Researcher: What surface does this nanobody cover on its target, a DUF4286 domain-containing protein from Flavobacteriaceae?

The target sequence: MIIYNITMNIDESIHIEWLEWIKEYVQQILATNLFAKVVLIKVLVDEDMSGITYSVQYYVNSKLDLEVFQNKYYADFQSIALKRFGDKMLIFSTELELIEEFKFIKSQ

The starting binder: EVQLVESGGGLVQTGDSLRLSCAASGSTININNAAWFRQAPGKQRELVARVDGDDNIQYADFAKVRFTISRDTAKQTVYLQMSSLRPEDTAVYYCAVNDGLIFYWGQGTQVTVSS

Folding the sequences together gives this model.
Amino acid sequence: MIIYNITMNIDESIHIEWLEWIKEYVQQILATNLFAKVVLIKVLVDEDMSGITYSVQYYVNSKLDLEVFQNKYYADFQSIALKRFGDKMLIFSTELELIEEFKFIKSQ
Amino acid sequence: EVQLVESGGGLVQTGDSLRLSCAASGSTININNAAWFRQAPGKQRELVARVDGDDNIQYADFAKVRFTISRDTAKQTVYLQMSSLRPEDTAVYYCAVNDGLIFYWGQGTQVTVSS
Repeated sequence: MIIYNITMNIDESIHIEWLEWIKEYVQQILATNLFAKVVLIKVLVDEDMSGITYSVQYYVNSKLDLEVFQNKYYADFQSIALKRFGDKMLIFSTELELIEEFKFIKSQ
Repeated sequence: EVQLVESGGGLVQTGDSLRLSCAASGSTININNAAWFRQAPGKQRELVARVDGDDNIQYADFAKVRFTISRDTAKQTVYLQMSSLRPEDTAVYYCAVNDGLIFYWGQGTQVTVSS
């Protein structure tokens, strides 16, 4: 399981519009069936000078599916986002590998 | 503790060049994801340039021809080469580095361009 993490710093002036836009985009992406889930996270830091930081984490079942997303959907996402939000939004991505998810295991 | 320190700002004339530096210190910081912003008094911040770990670069429209972002990972330093400076470029310039979920910001360096 790969987590494709996209971290975005959002200027306050576009914050509400960006939130509406990203939620609609995530629904479209989920409809492609490439992803097990998508999680939208606000990063809790001091925002006085830095804007508002979000992480969108795309859980993808295989490296092949990640490559489809990167080549087909993420390029379009970047183009649309840059045209609409341009200098008000900063985007970086990081690939993460899910090693293990722990749950409490009942013992005798 | 992570520290970003910008330098290279100053008072220059229209048409001059400046090179800004952003030195990163800290035991684990990665500078592959880096950006420069600027903020003039009473204005919102605006992106100048960004570079990621795959060397994909984005410039703001005003910067595409006149500015160049680069970095030296061995020196843990991010650069902004500015040429053909104009009074409209007067601002505090600060660097940002993204290391996973966290953005780190410098305190800024003043660039003032006189006519």

Modeller: Mainly a face of β-strands, where hydrophobic Leu90 and Phe92 lie near polar Thr7, Asn9 and Thr53. The binder's CDR loops and framework both touch the target. Numbering runs sequentially along each chain, without an antibody scheme. All structures and binding effects here are predicted, not measured.

Researcher: What does A35V do in CDR1?

Modeller: This mutant is far less likely to bind, by the model. Ala35 packs against the target's Leu90, while valine yields no reliable pose. There may be no room for a branched side chain.

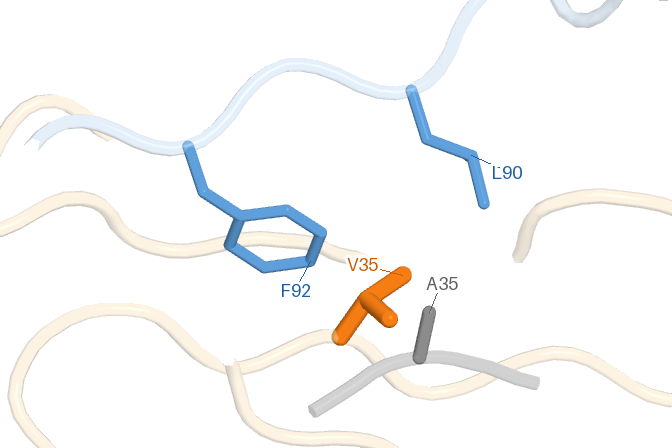
A35V near target Leu90 and Phe92, with the old side chain gray, the new one orange and target residues blue. The close-ups each come from a single predicted structure, whose polar contacts are dashed; a bond that most other predictions lack is treated as absent in the text.

Researcher: And F103N in CDR3?

Modeller: Predicted binding is greatly reduced. Phe103 spans the target's Thr7, Asn9, Thr53, Leu90 and Phe92. Small, polar asparagine presumably cannot replace that broad ring, and the complex cannot be placed confidently.

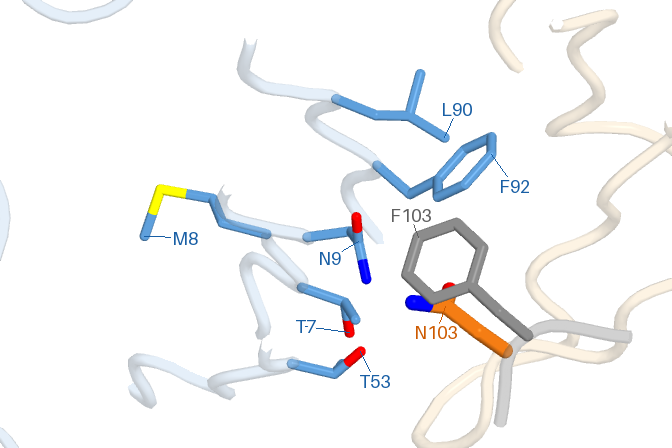
F103N with target Thr7, Asn9, Thr53, Leu90 and Phe92.

Researcher: What about V51I in CDR2?

Modeller: It is expected to enhance affinity, and becomes the incumbent, the best design so far. Both side chains only graze the target's Phe92, so contacts don't explain the gain.

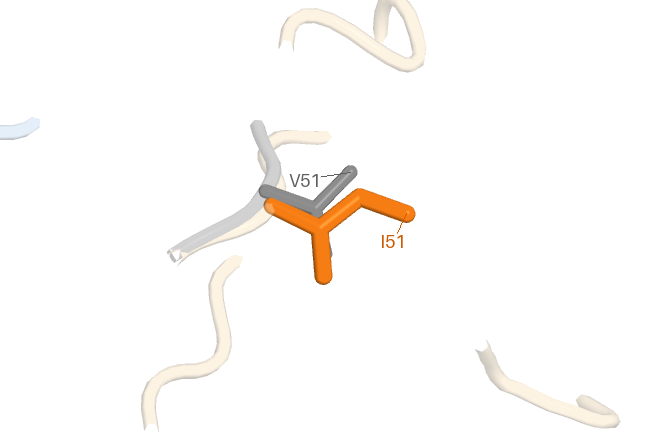
V51I, with no target residue close enough to draw.

Researcher: How does F103I compare with that incumbent?

Modeller: Predicted binding is reduced. Isoleucine keeps only the target's Thr7 and Phe92, suggesting that hydrophobicity cannot replace the ring's shape. Binder Asn33 gains a hydrogen bond, but binder Arg50 loses its packing and Arg45 its salt bridge to target Asp11.

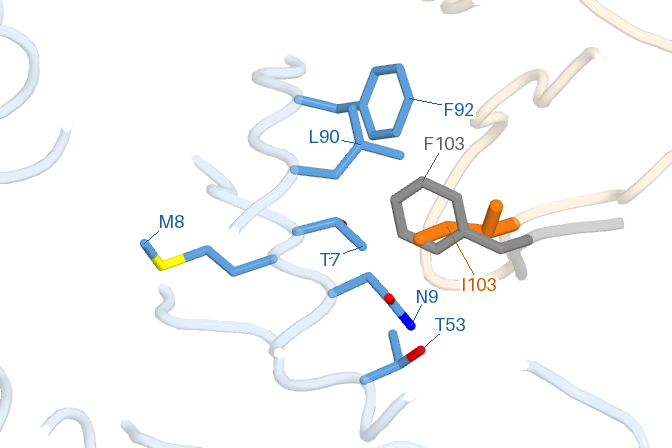
F103I with target Thr7, Asn9, Thr53, Leu90 and Phe92.

Researcher: What happens with G100Y in CDR3?

Modeller: The mutant is more likely to bind, by the model, and becomes the incumbent. Tyrosine keeps glycine's backbone hydrogen bond to target Thr7, adds packing on the target's Asn5, Thr94 and Leu96, and hydrogen-bonds to its Gln57. Covering this extra surface apparently outweighs the loss of binder Arg45's polar contacts.

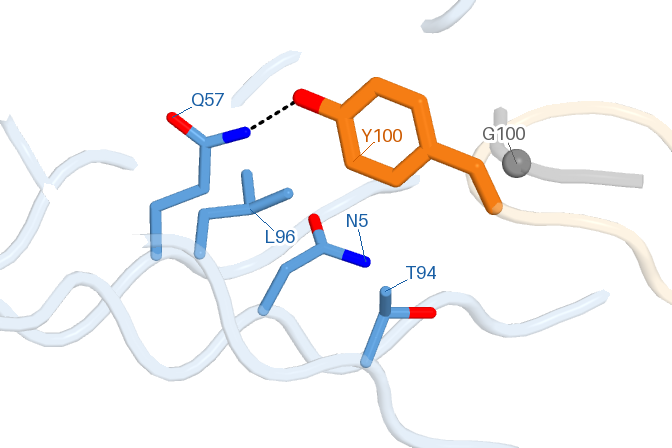
G100Y with target Asn5, Gln57, Thr94 and Leu96.

Researcher: How does F103L fare?

Modeller: It is expected to reduce affinity. Leucine holds the target's Asn9 and Phe92 but lets go of Thr7, Met8, Thr53 and Leu90. Like isoleucine, it covers only part of the ring's footprint.

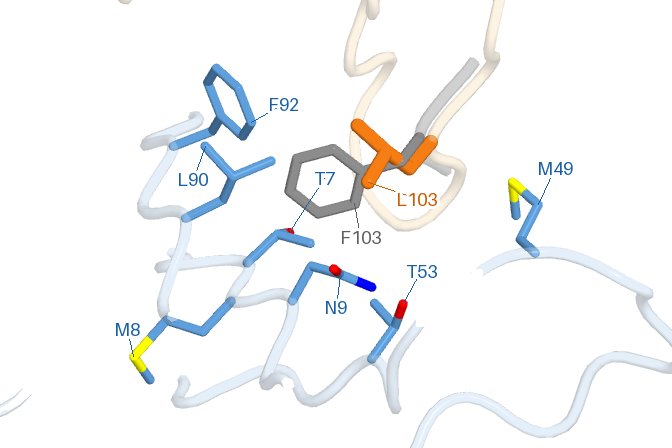
F103L with target Thr7, Met8, Asn9, Thr53, Leu90 and Phe92.

Researcher: And Y100R?

Modeller: Predicted binding is reduced, so tyrosine stays. Arginine retains the backbone bond and the packing on target Thr94, but loses the target's Asn5, Gln57 and Leu96. A charged tip may suit this uncharged patch poorly.

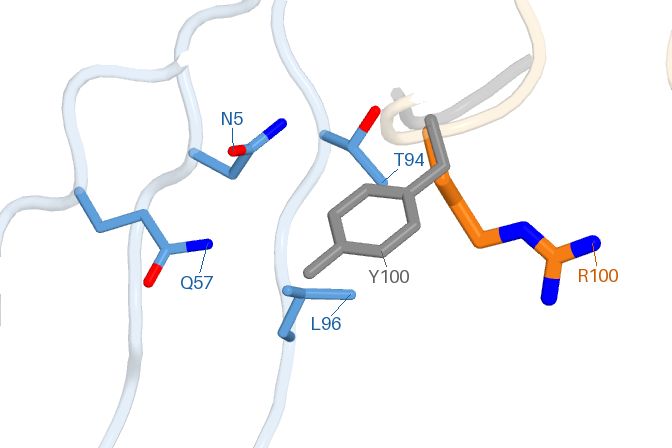
Y100R with target Asn5, Gln57, Thr94 and Leu96.

Researcher: What does L101Y do in CDR3?

Modeller: By the model, this mutant is much less likely to bind. Either residue packs against target Val43, and contacts elsewhere are both gained and lost, leaving the drop unexplained.

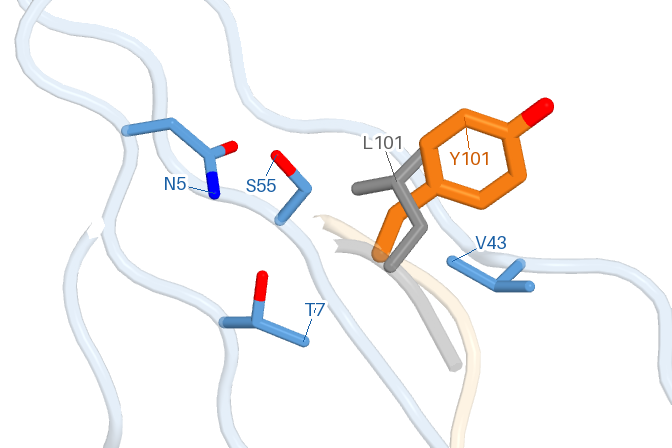
L101Y with target Asn5, Thr7, Val43 and Ser55.

Researcher: What about Y100D?

Modeller: It is expected to reduce affinity sharply. Tyrosine's contacts give way to an uncertain pose. Aspartate is short and charged, probably a poor partner for the target's Thr94 and Leu96.

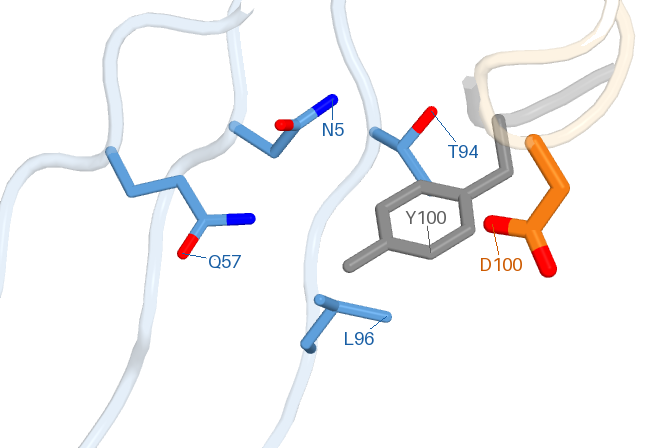
Y100D laid onto the earlier design's pose, with target Asn5, Gln57, Thr94 and Leu96.

Researcher: And F103V?

Modeller: Predicted binding is greatly reduced. Valine touches only target Phe92, from which binder Arg50 and Asp52 also slip away. It seems too short to bridge the strands.

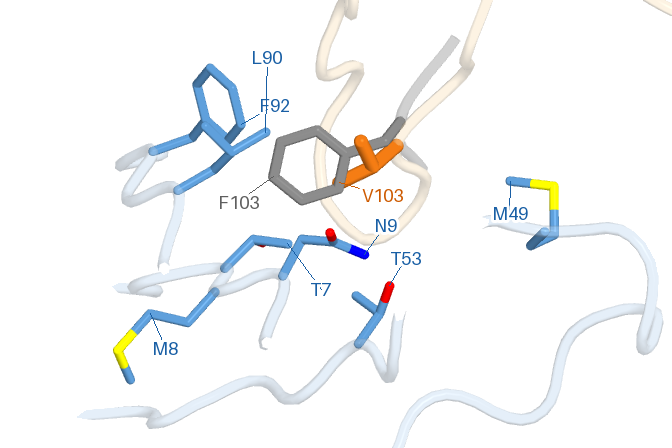
F103V with target Thr7, Met8, Asn9, Thr53, Leu90 and Phe92.

Researcher: How does Y100L compare?

Modeller: Predicted binding is essentially unchanged, and the incumbent keeps tyrosine. Leucine preserves the backbone bond and packs on the target's Thr94 and Leu96, without reaching Asn5 or Gln57. This suggests that nonpolar packing matters more here than tyrosine's hydrogen bond.

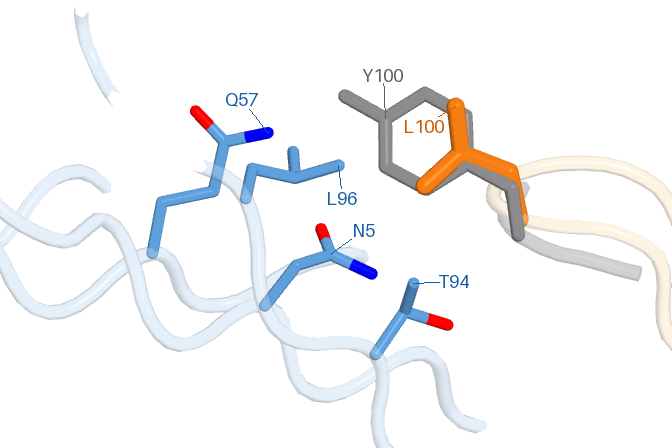
Y100L with target Asn5, Gln57, Thr94 and Leu96.

Researcher: What happens with N32Y in CDR1?

Modeller: Predicted binding is improved, making this the incumbent. Neither residue touches the target consistently, so any effect is probably indirect. In the framework, binder Gln44 gains a hydrogen bond to target Ser13, while binder Arg45 recovers its hydrogen bond to target Asn9 and salt bridge to Asp11.

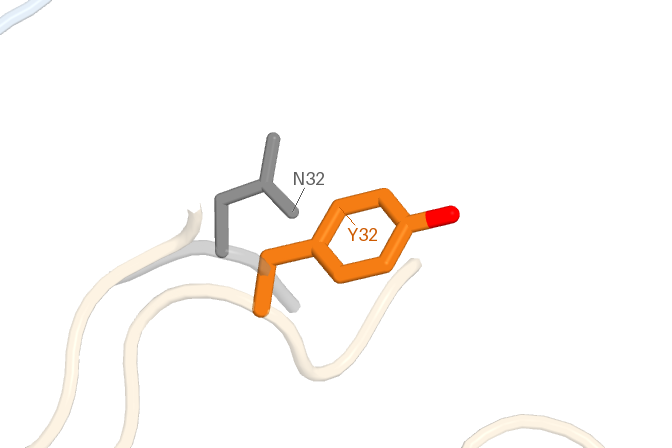
N32Y, with no target residue near enough to show.

Researcher: And F103Y?

Modeller: It is far less likely to bind, by the model. Tyrosine keeps the ring's packing and adds a hydrogen bond to the backbone of target Thr7. However, binder Gln44 loses target Ser13, and binder Arg45 loses target Asp11 and Ser50. Accommodating the hydroxyl may shift the binder at the framework's expense.

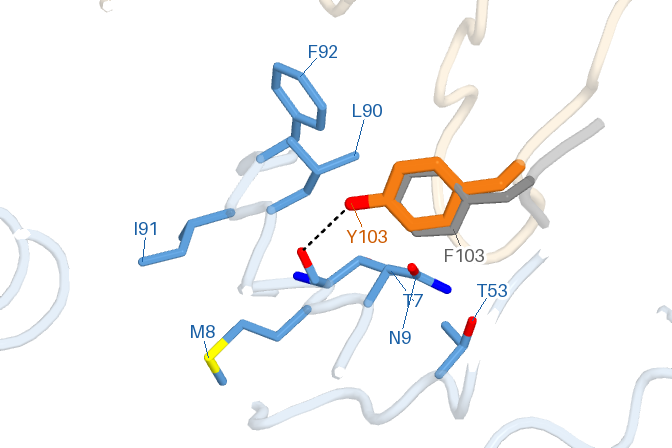
F103Y with target Thr7, Asn9, Thr53, Leu90 and Phe92.

Researcher: What does Q58L do in CDR2?

Modeller: The mutation is expected to reduce affinity. Leucine packs against Leu82 on a target helix, which glutamine only brushes. Yet binder Gln44 loses its bond to target Ser13, and binder Leu47 its backbone pairing with target Asp87. Those losses may outweigh the new hydrophobic contact.

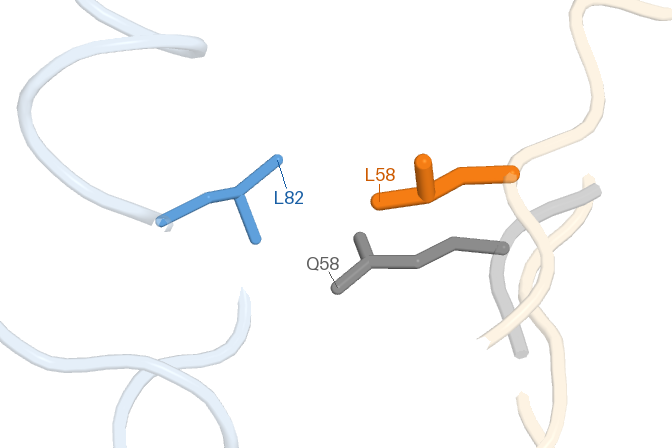
Q58L with target Leu82.

Researcher: How about N98L in CDR3?

Modeller: Predicted binding is heavily reduced. Asn98 rests against target Phe92, whereas leucine leaves no dependable pose. Asparagine's compact, polar side chain may help shape the loop.

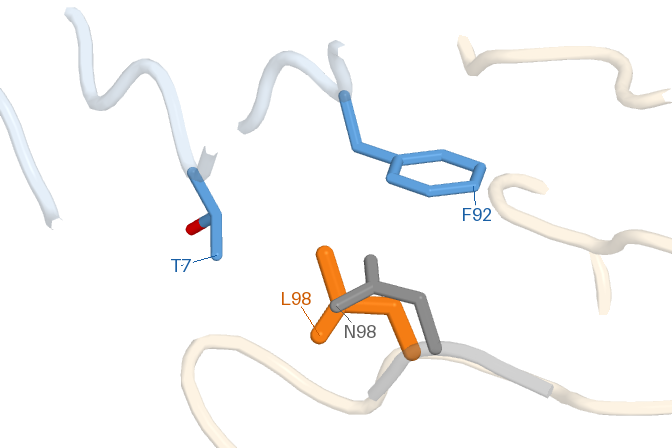
N98L with target Thr7 and Phe92.

Researcher: And N33F in CDR1?

Modeller: This mutant is much less likely to bind, by the model. Asn33 also lies against target Phe92, and with phenylalanine no convincing complex emerges. A bulky ring may crowd a residue that is already surrounded.

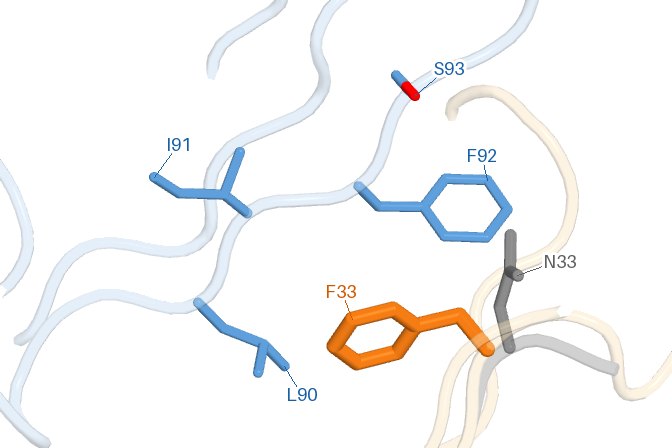
N33F with target Leu90, Ile91, Phe92 and Ser93.

Researcher: Which design is best overall?

Modeller: The one carrying V51I, G100Y and N32Y. By the model, it is far more likely to bind than the start, though its interface is predicted with only moderate confidence.

Its sequence: EVQLVESGGGLVQTGDSLRLSCAASGSTINIYNAAWFRQAPGKQRELVARIDGDDNIQYADFAKVRFTISRDTAKQTVYLQMSSLRPEDTAVYYCAVNDYLIFYWGQGTQVTVSS

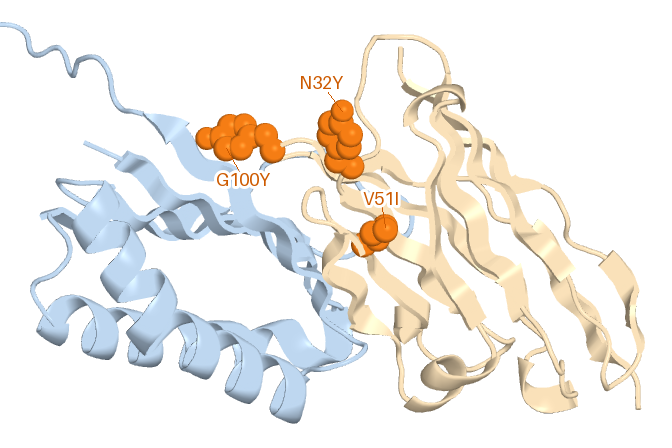
The final complex, with the target pale blue, the binder pale orange and the changed side chains as orange spheres.

Researcher: So what does this target want from a binder?

Modeller: The predictions favor close coverage of its Leu90 and Phe92. Binder position 103 wants phenylalanine, whose ring reaches both and extends to the target's Thr7, Asn9 and Thr53. Around it, the binder does best keeping small Ala35, compact Asn33 and Asn98, and Leu101, alongside the packing from Phe37, Arg50 and Asp52.

Binder position 100 favors a sizeable uncharged side chain, tyrosine or leucine, against the target's Thr94 and Leu96. At the edge, the best design bonds binder Gln44, Arg45 and Leu47 to target Ser13, Asp11 and Asp87, respectively. Binder Ile51 and Tyr32 are favored too, with little or no direct contact.

The predictions argue against charge at binder position 100, against smaller residues or a hydroxyl at 103, against extra bulk at 33, 35 or 101, and against leucine at 58 or 98. Even a new contact can be a poor trade when others are lost with it.